Designing a minibinder for structural protein P5

The binder covers a mostly helical surface of structural protein P5 from Bacteroidales, where leucines, isoleucines, alanines and prolines lie among polar and charged side chains. The binder has 88 residues and meets this surface with its second and third helices. All structures and binding outcomes here are computed predictions, not measurements.

The target, possibly one domain of the protein: MSTPRGLRNCNPLNIRLSGDKWKGMKAQQQDGDFCQFESMEWGWRAAFRLLTRTYYHKYRLYNIRDIIHKWAPVAENNTRAYIDHVAQLSGIGALECLGNPAEQPLRWITVAAAMAIHENGTTDINPIPMLQGWNLSQNNA

The starting binder: MRKLTLEEEKAIKKAAKRYLEAADRYVQAGVETIRASDLEVILSPIFRKYMAIMSILTDPEVKKEVDEEFEKIFSKLLKLYEKKRREE

Structure prediction before any mutation:
């Protein structure tokens, strides 16, 4: 039984390694392409910080299509399949506004869960670290 | 994939509410002995049911009401999980 790369990295949305440091990243980064986190709640926190702070507030990306075009800007057909899959899994239209994350948390969480299902090829997503990561991402402490 | 009638969506909402109330009663009846790992086992199917229901609902008011019901149980059970983890 093999665990998907994103889940092995505790990085459910496959955030790429960059110069940025995220809370909860492992001291040694050994994947080569993607961040490795100490635990799933830290990987989820980073993902939700990107989606609800950088994407929502800074880039003003409010729907599945725009989020995924920024998240996974590879060949158009692959990006379209990703968008369709997330829209299907979440029941949210690709162009439907998600709303303010402070007022619509489960809409953002559901979209992120659908993205994780697509990214990792499994429906076996543990909701506890995901919900903990959401709380961590929205807290100032 | 057949579009549901509004009455079918309302029936799904009602069934979801009863399901969540039963899950909450089950957890509360065992609250003194339940472990954090038991809550993981309980929360996973609840979240999968949430996603399955939301993927087929189309009416905005029904979706909003279902969303609110699930949000309450997720928040409550996560708080209990964290409490049990601290005690263990």
């Amino acid at each position: 039984m093999s665990t998907p790369r994103g889940l092995r990295n505790c990085n459910p949305l496959n955030i790429r390694l960059s110069g940025d440091k995220w809370k909860g990243m492992k001291a040694q980064q050994q994947d080569g392409d993607f961040c490795q986190f100490e635990s799933m709640e830290w990987g989820w926190r980073a993902a939700f910080r990107l989606l609800t702070r950088t994407y929502y507030h800074k880039y003003r990306l409010y729907n599945i299509r725009d989020i995924i075009h920024k998240w996974a800007p590879v060949a158009e057909n692959n990006t379209r399949a990703y968008i369709d899959h997330v829209a299907q899994l979440s029941g949210i239209g690709a162009l439907e506004c998600l709303g303010n994350p402070a007022e619509q948390p489960l809409r953002w969480i559901t979209v992120a869960a659908a993205m994780a299902i697509h990214e990792n090829g499994t429906t076996d997503i543990n909701p506890i670290p995901m919900l903990q990561g959401w709380n961590l991402s929205q807290n100032n402490a | 994939m057949r579009k549901l009638t509004l009455e079918e969506e309302k029936a799904i909402k009602k069934a979801a509410k009863r399901y969540l109330e039963a899950a909450d009663r089950y957890v509360q009846a065992g609250v003194e002995t339940i472990r954090a790992s038991d809550l993981e086992v309980i929360l996973s199917p609840i979240f999968r049911k949430y996603m399955a229901i939301m993927s087929i609902l189309t009416d905005p008011e029904v979706k909003k009401e279902v969303d609110e019901e699930f949000e309450k149980i997720f928040s409550k059970l996560l708080k209990l999980y964290e409490k049990k983890r601290r005690e263990e």

Each step edits the best design so far, initially the starting binder.

Binder F47, in helix 2, rests against target A113, P127 and M130, while P60, in helix 3, has no steady contact. How do F47L and P60E together affect affinity?

Result: Predicted affinity falls sharply. L47 loses A113, and E60 sits near target E96. Lost packing and charge repulsion may both contribute.

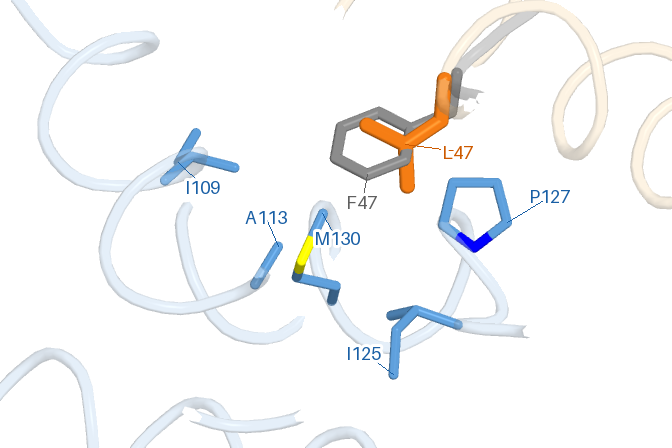
F47L, with the old side chain gray, the new one orange, and target residues including A113, P127 and M130 blue. Each close-up shows one of several predicted models, with close polar atoms joined by dashes; some don't hold up in repeat predictions, and the text doesn't count them.

Binder L43, in helix 2, touches target I128, a turn from where F47 meets A113, P127 and M130. Is there any benefit from L43K with F47Y?

Result: None; the pair is a large predicted liability. The binder cannot be placed reliably. Both edits bring polar groups to a nonpolar patch, a plausible cost.

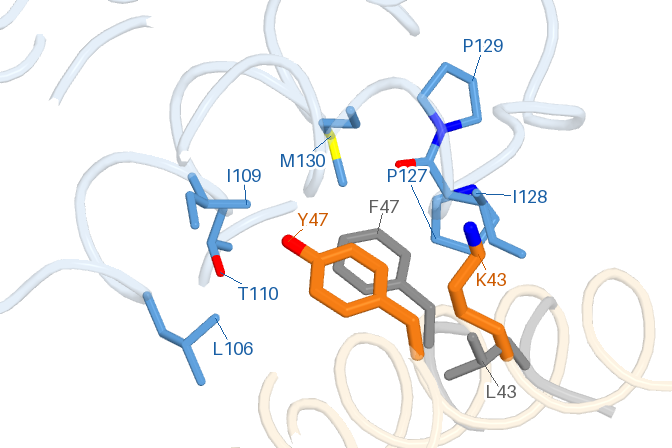
L43K and F47Y, overlaid on the earlier pose near target P127, I128 and M130.

How does L43H alone, changing that same contact with target I128, compare with the best design so far?

Result: It is predicted to do far worse. H43 still touches I128, so the loss may reflect a polar ring suiting that neighbor less well than leucine.

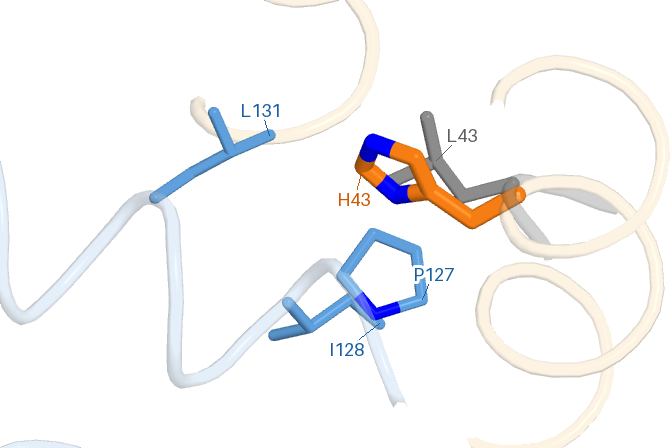
L43H beside target P127, I128 and L131.

Binder M51, in helix 2, lies against target L89, T110, A113 and A114; L78, in helix 3, meets target L131 and Q132. Is binding lower or higher after M51F and L78I?

Result: Much lower, as modelled. F51 trades A113 for target I117, and I78 adds I128. The rigid ring or the branching near the backbone may fit poorly, but their effects cannot be separated.

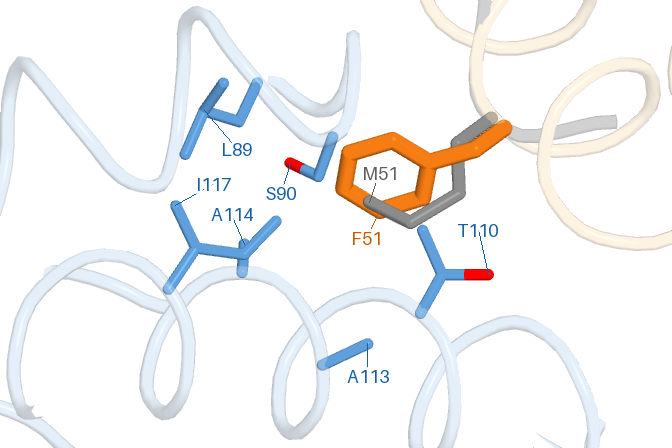
M51F among target L89, T110, A113, A114 and I117.

Binder F70, in helix 3, has no lasting contact, whereas L78 touches target L131 and Q132. Is F70W with L78V a good idea or a bad one?

Result: A bad one; predicted binding drops steeply. W70 only grazes target L106, and V78 keeps L131 but loses Q132. Valine may be too short, though the bulkier ring could also matter.

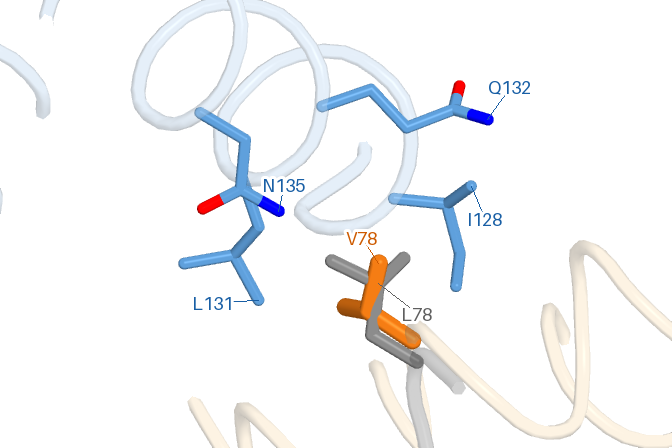
L78V near target L131 and Q132.

Binder S55, in helix 2, brushes the target stretch from Q88 to G91. Is S55L good or bad for binding?

Result: Very bad, by prediction. No dependable bound arrangement emerges. Perhaps leucine needs more room than this spot offers.

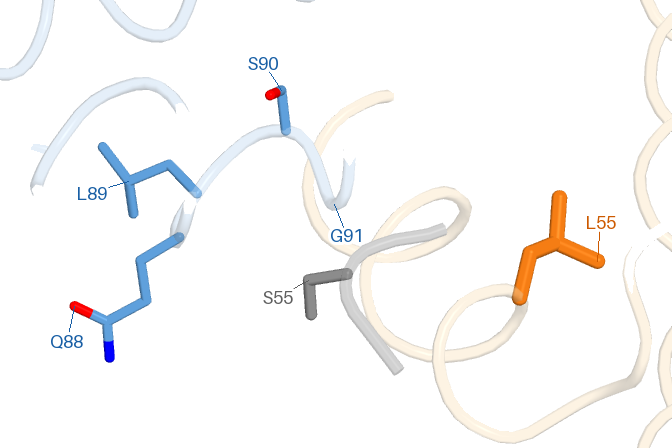
S55L, overlaid on the earlier pose beside target Q88, L89, S90 and G91.

What does F47V do to affinity, replacing the binder ring that spans target A113, P127 and M130?

Result: Computed affinity decreases greatly. V47 reaches only P127. Together with the leucine and tyrosine variants, this suggests a preference for a large, wholly nonpolar side chain.

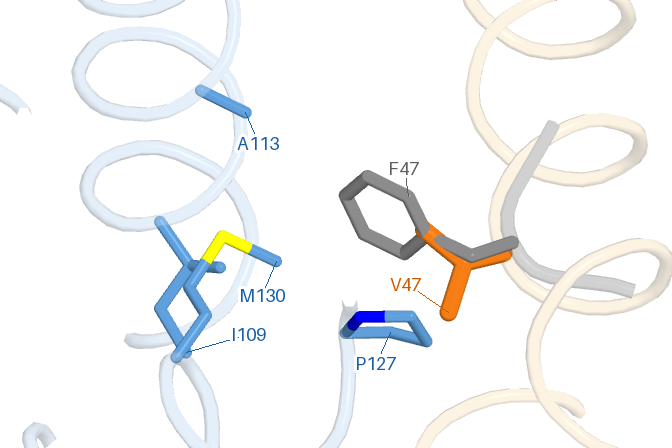
F47V facing target A113, P127 and M130.

Binder F70 has no consistent partner on the target. Does F70R bring any benefit?

Result: No, it carries a heavy predicted penalty, and the binder's placement becomes uncertain. Target contacts do not explain this; phenylalanine may support the binder's own fold.

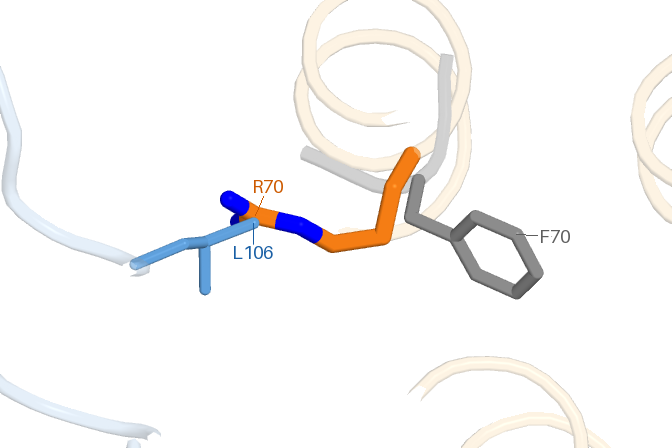
F70R, overlaid on the earlier pose near target L106.

How does L78H, at the binder's contact with target L131 and Q132, measure up to the best design so far?

Result: It is expected to fall far short. H78 keeps both neighbors and hydrogen bonds to target N135, while binder R48 gains a salt bridge to target D124. However, binder M51 loses target A113 and binder F74 loses L131. The polar gains apparently cannot replace that packing.

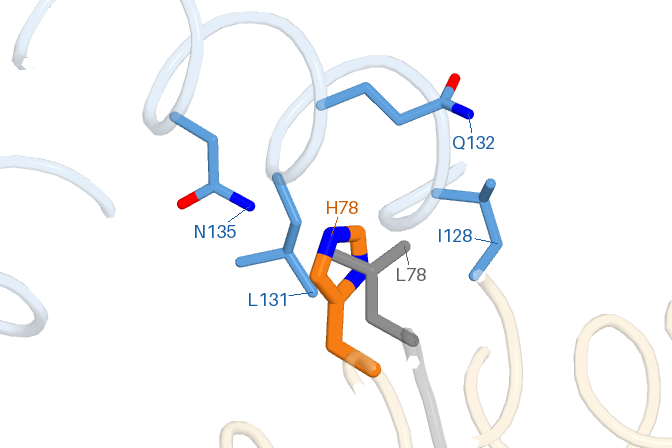
L78H beside target L131, Q132 and N135.

Binder L39, in helix 2, only skims target I128. Is binding lower or higher after L39W?

Result: Higher, by prediction, and L39W is carried forward. W39 has no steady target contact, but the binder shifts. Its E40 gains a hydrogen bond to target Q132 and its S44 meets P127, while its L43, D67 and F74 lose target I128, L106 and L131, respectively. The benefit seems indirect, perhaps arising from the new seating.

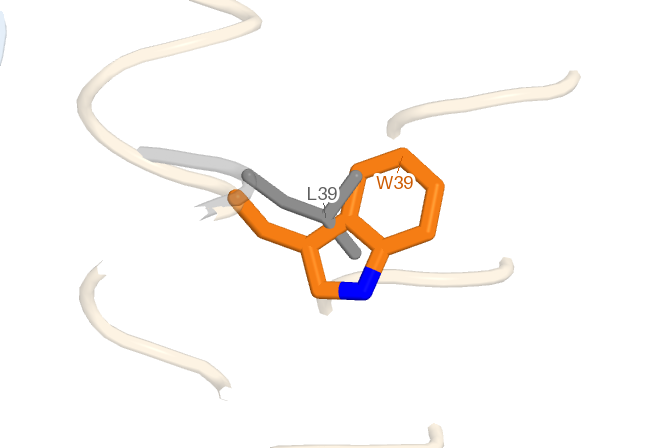
L39W, with the old binder overlaid on the new pose and no target residue close enough to draw.

Binder L78 now rests against target P105 and W134. Is L78I on its own a good idea or a bad one?

Result: A bad one; modelled binding drops a long way. The binder shifts again, putting I78 against target I128, L131 and Q132, and binder E40 loses its bond to Q132. Leucine's shape seems to matter, since even its isomer cannot substitute.

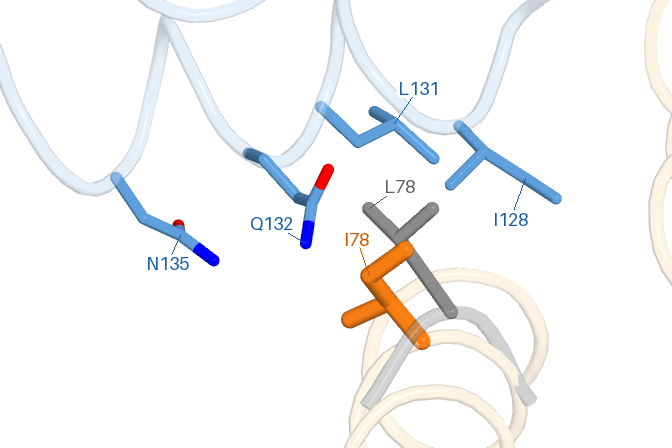
L78I near target I128, L131 and Q132, with the old binder overlaid on the new pose.

Binder R48, in helix 2, forms a salt bridge with target D124, hydrogen bonds to the I125 backbone and touches P127. Is R48E good or bad for binding?

Result: Bad, by a wide predicted margin. E48 holds no steady contact, the binder moves, and its E40 again lets go of target Q132. D124 probably repels the reversed charge.

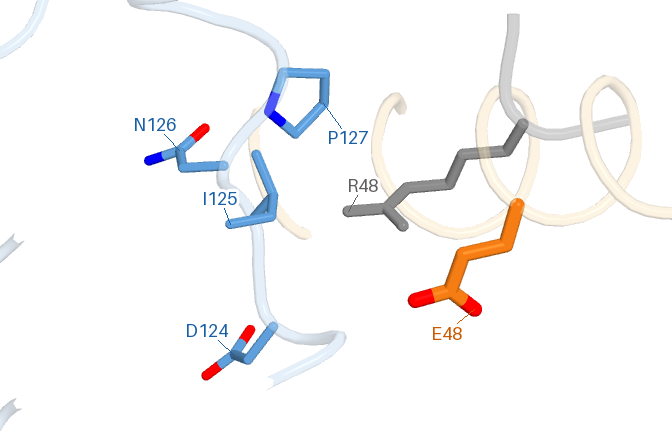
R48E opposite target D124, I125 and P127.

Binder Y50, in helix 2, touches target L106 and T110; F74, in helix 3, touches target L106 and I109. What effect do Y50I and F74V have on affinity?

Result: Predicted affinity decreases markedly, with no trustworthy placement of the binder. Removing both rings may leave L106 poorly covered, though neither edit can be blamed alone.

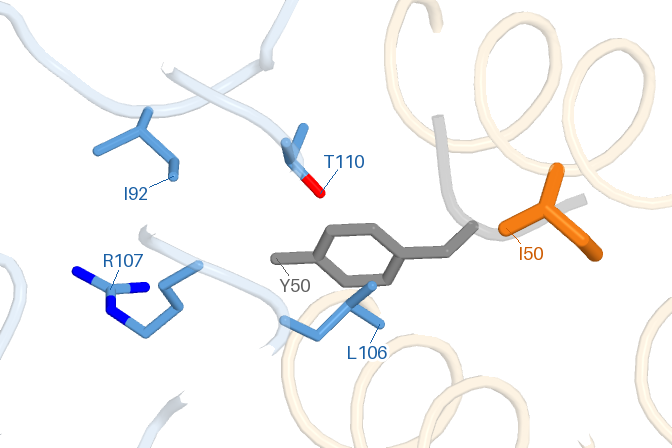
Y50I near target L106 and T110.

Binder E40, in helix 2, lies against target I128 and hydrogen bonds to Q132, while L78 meets target P105 and W134. Is anything gained from E40W with L78V?

Result: Nothing; the computed loss is large, and the bound arrangement is unresolved. Removing the carboxylate, shortening the leucine, or both could be responsible.

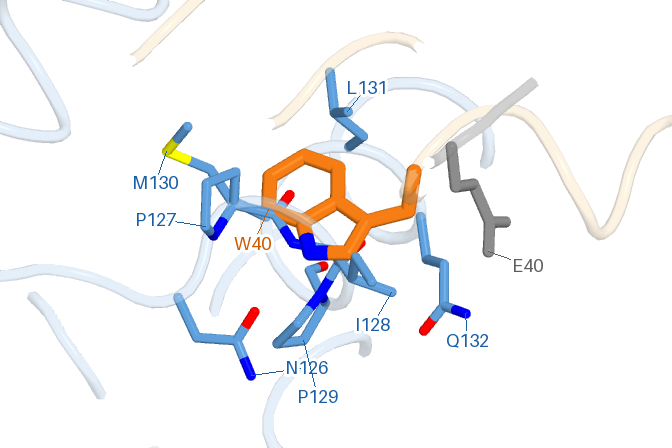
E40W, overlaid on the earlier pose near target I128 and Q132.

Binder Y50 contacts target L106 and T110, and M54, a turn along helix 2, lightly touches target S90 and G91. How does Y50R with M54G compare with the best design so far?

Result: It is predicted to do better, and both edits are kept. R50 retains L106 and hydrogen bonds to the S90 backbone, while G54 grazes target Q88 through G91. Binder S55 gains a backbone hydrogen bond with Q88 and packs against L89, and binder K63 meets G91. Some contacts go, including binder R48's bond to target I125 and binder M51's packing with L89. Arginine's reach and the room left by glycine may cooperate, but neither is tested alone.

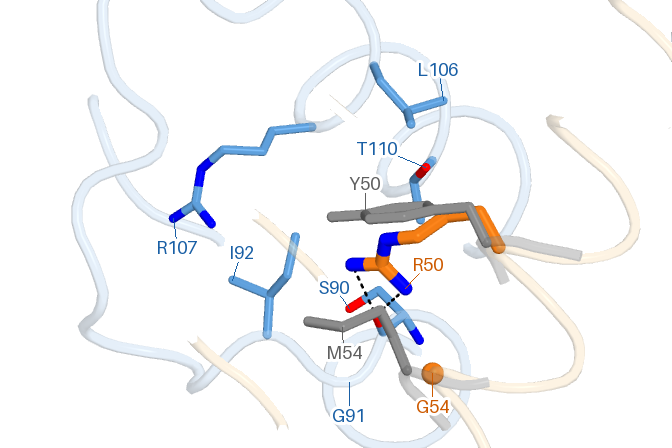
Y50R and M54G beside target S90, G91 and L106.

Binder R85, in helix 3, leans on target N135. Is binding lower or higher after R85V?

Result: Neither; predicted binding is essentially unchanged, and R85 stays. V85 still touches N135, although binder F74 loses target I109. The charge at position 85 appears dispensable.

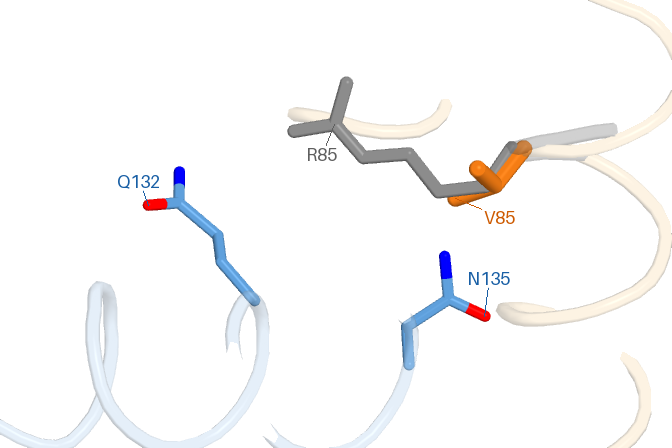
R85V near target Q132 and N135.

The best design overall carries L39W, Y50R and M54G. It is predicted to bind far better than the start, with a confidently modelled interface.

Its sequence: MRKLTLEEEKAIKKAAKRYLEAADRYVQAGVETIRASDWEVILSPIFRKRMAIGSILTDPEVKKEVDEEFEKIFSKLLKLYEKKRREE

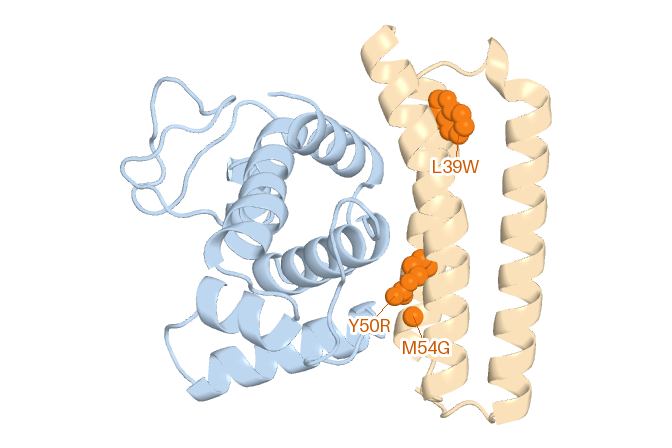
The whole final complex, with the target pale blue, the binder pale orange, and the side chains changed from the start as orange spheres.

What, then, does this target want? The predictions favor a well-fitted nonpolar center: phenylalanine at binder position 47 against target A113, P127 and M130, leucine at 43 near target L131, and leucine at 78 against target P105 and W134. Binder M51 and F74 also pack here, though they are only tested in paired edits.

Around that center, they favor binder R48 opposite target D124, binder E40 bonded to target Q132, and binder R50 with small residues at 54 and 55 beside target Q88 through G91. Aromatic residues at binder positions 39 and 70 are favored despite little direct contact. The predictions argue against shrinking the central side chains, making them polar, branching position 78 near the backbone, crowding position 55 or reversing the charge at 48.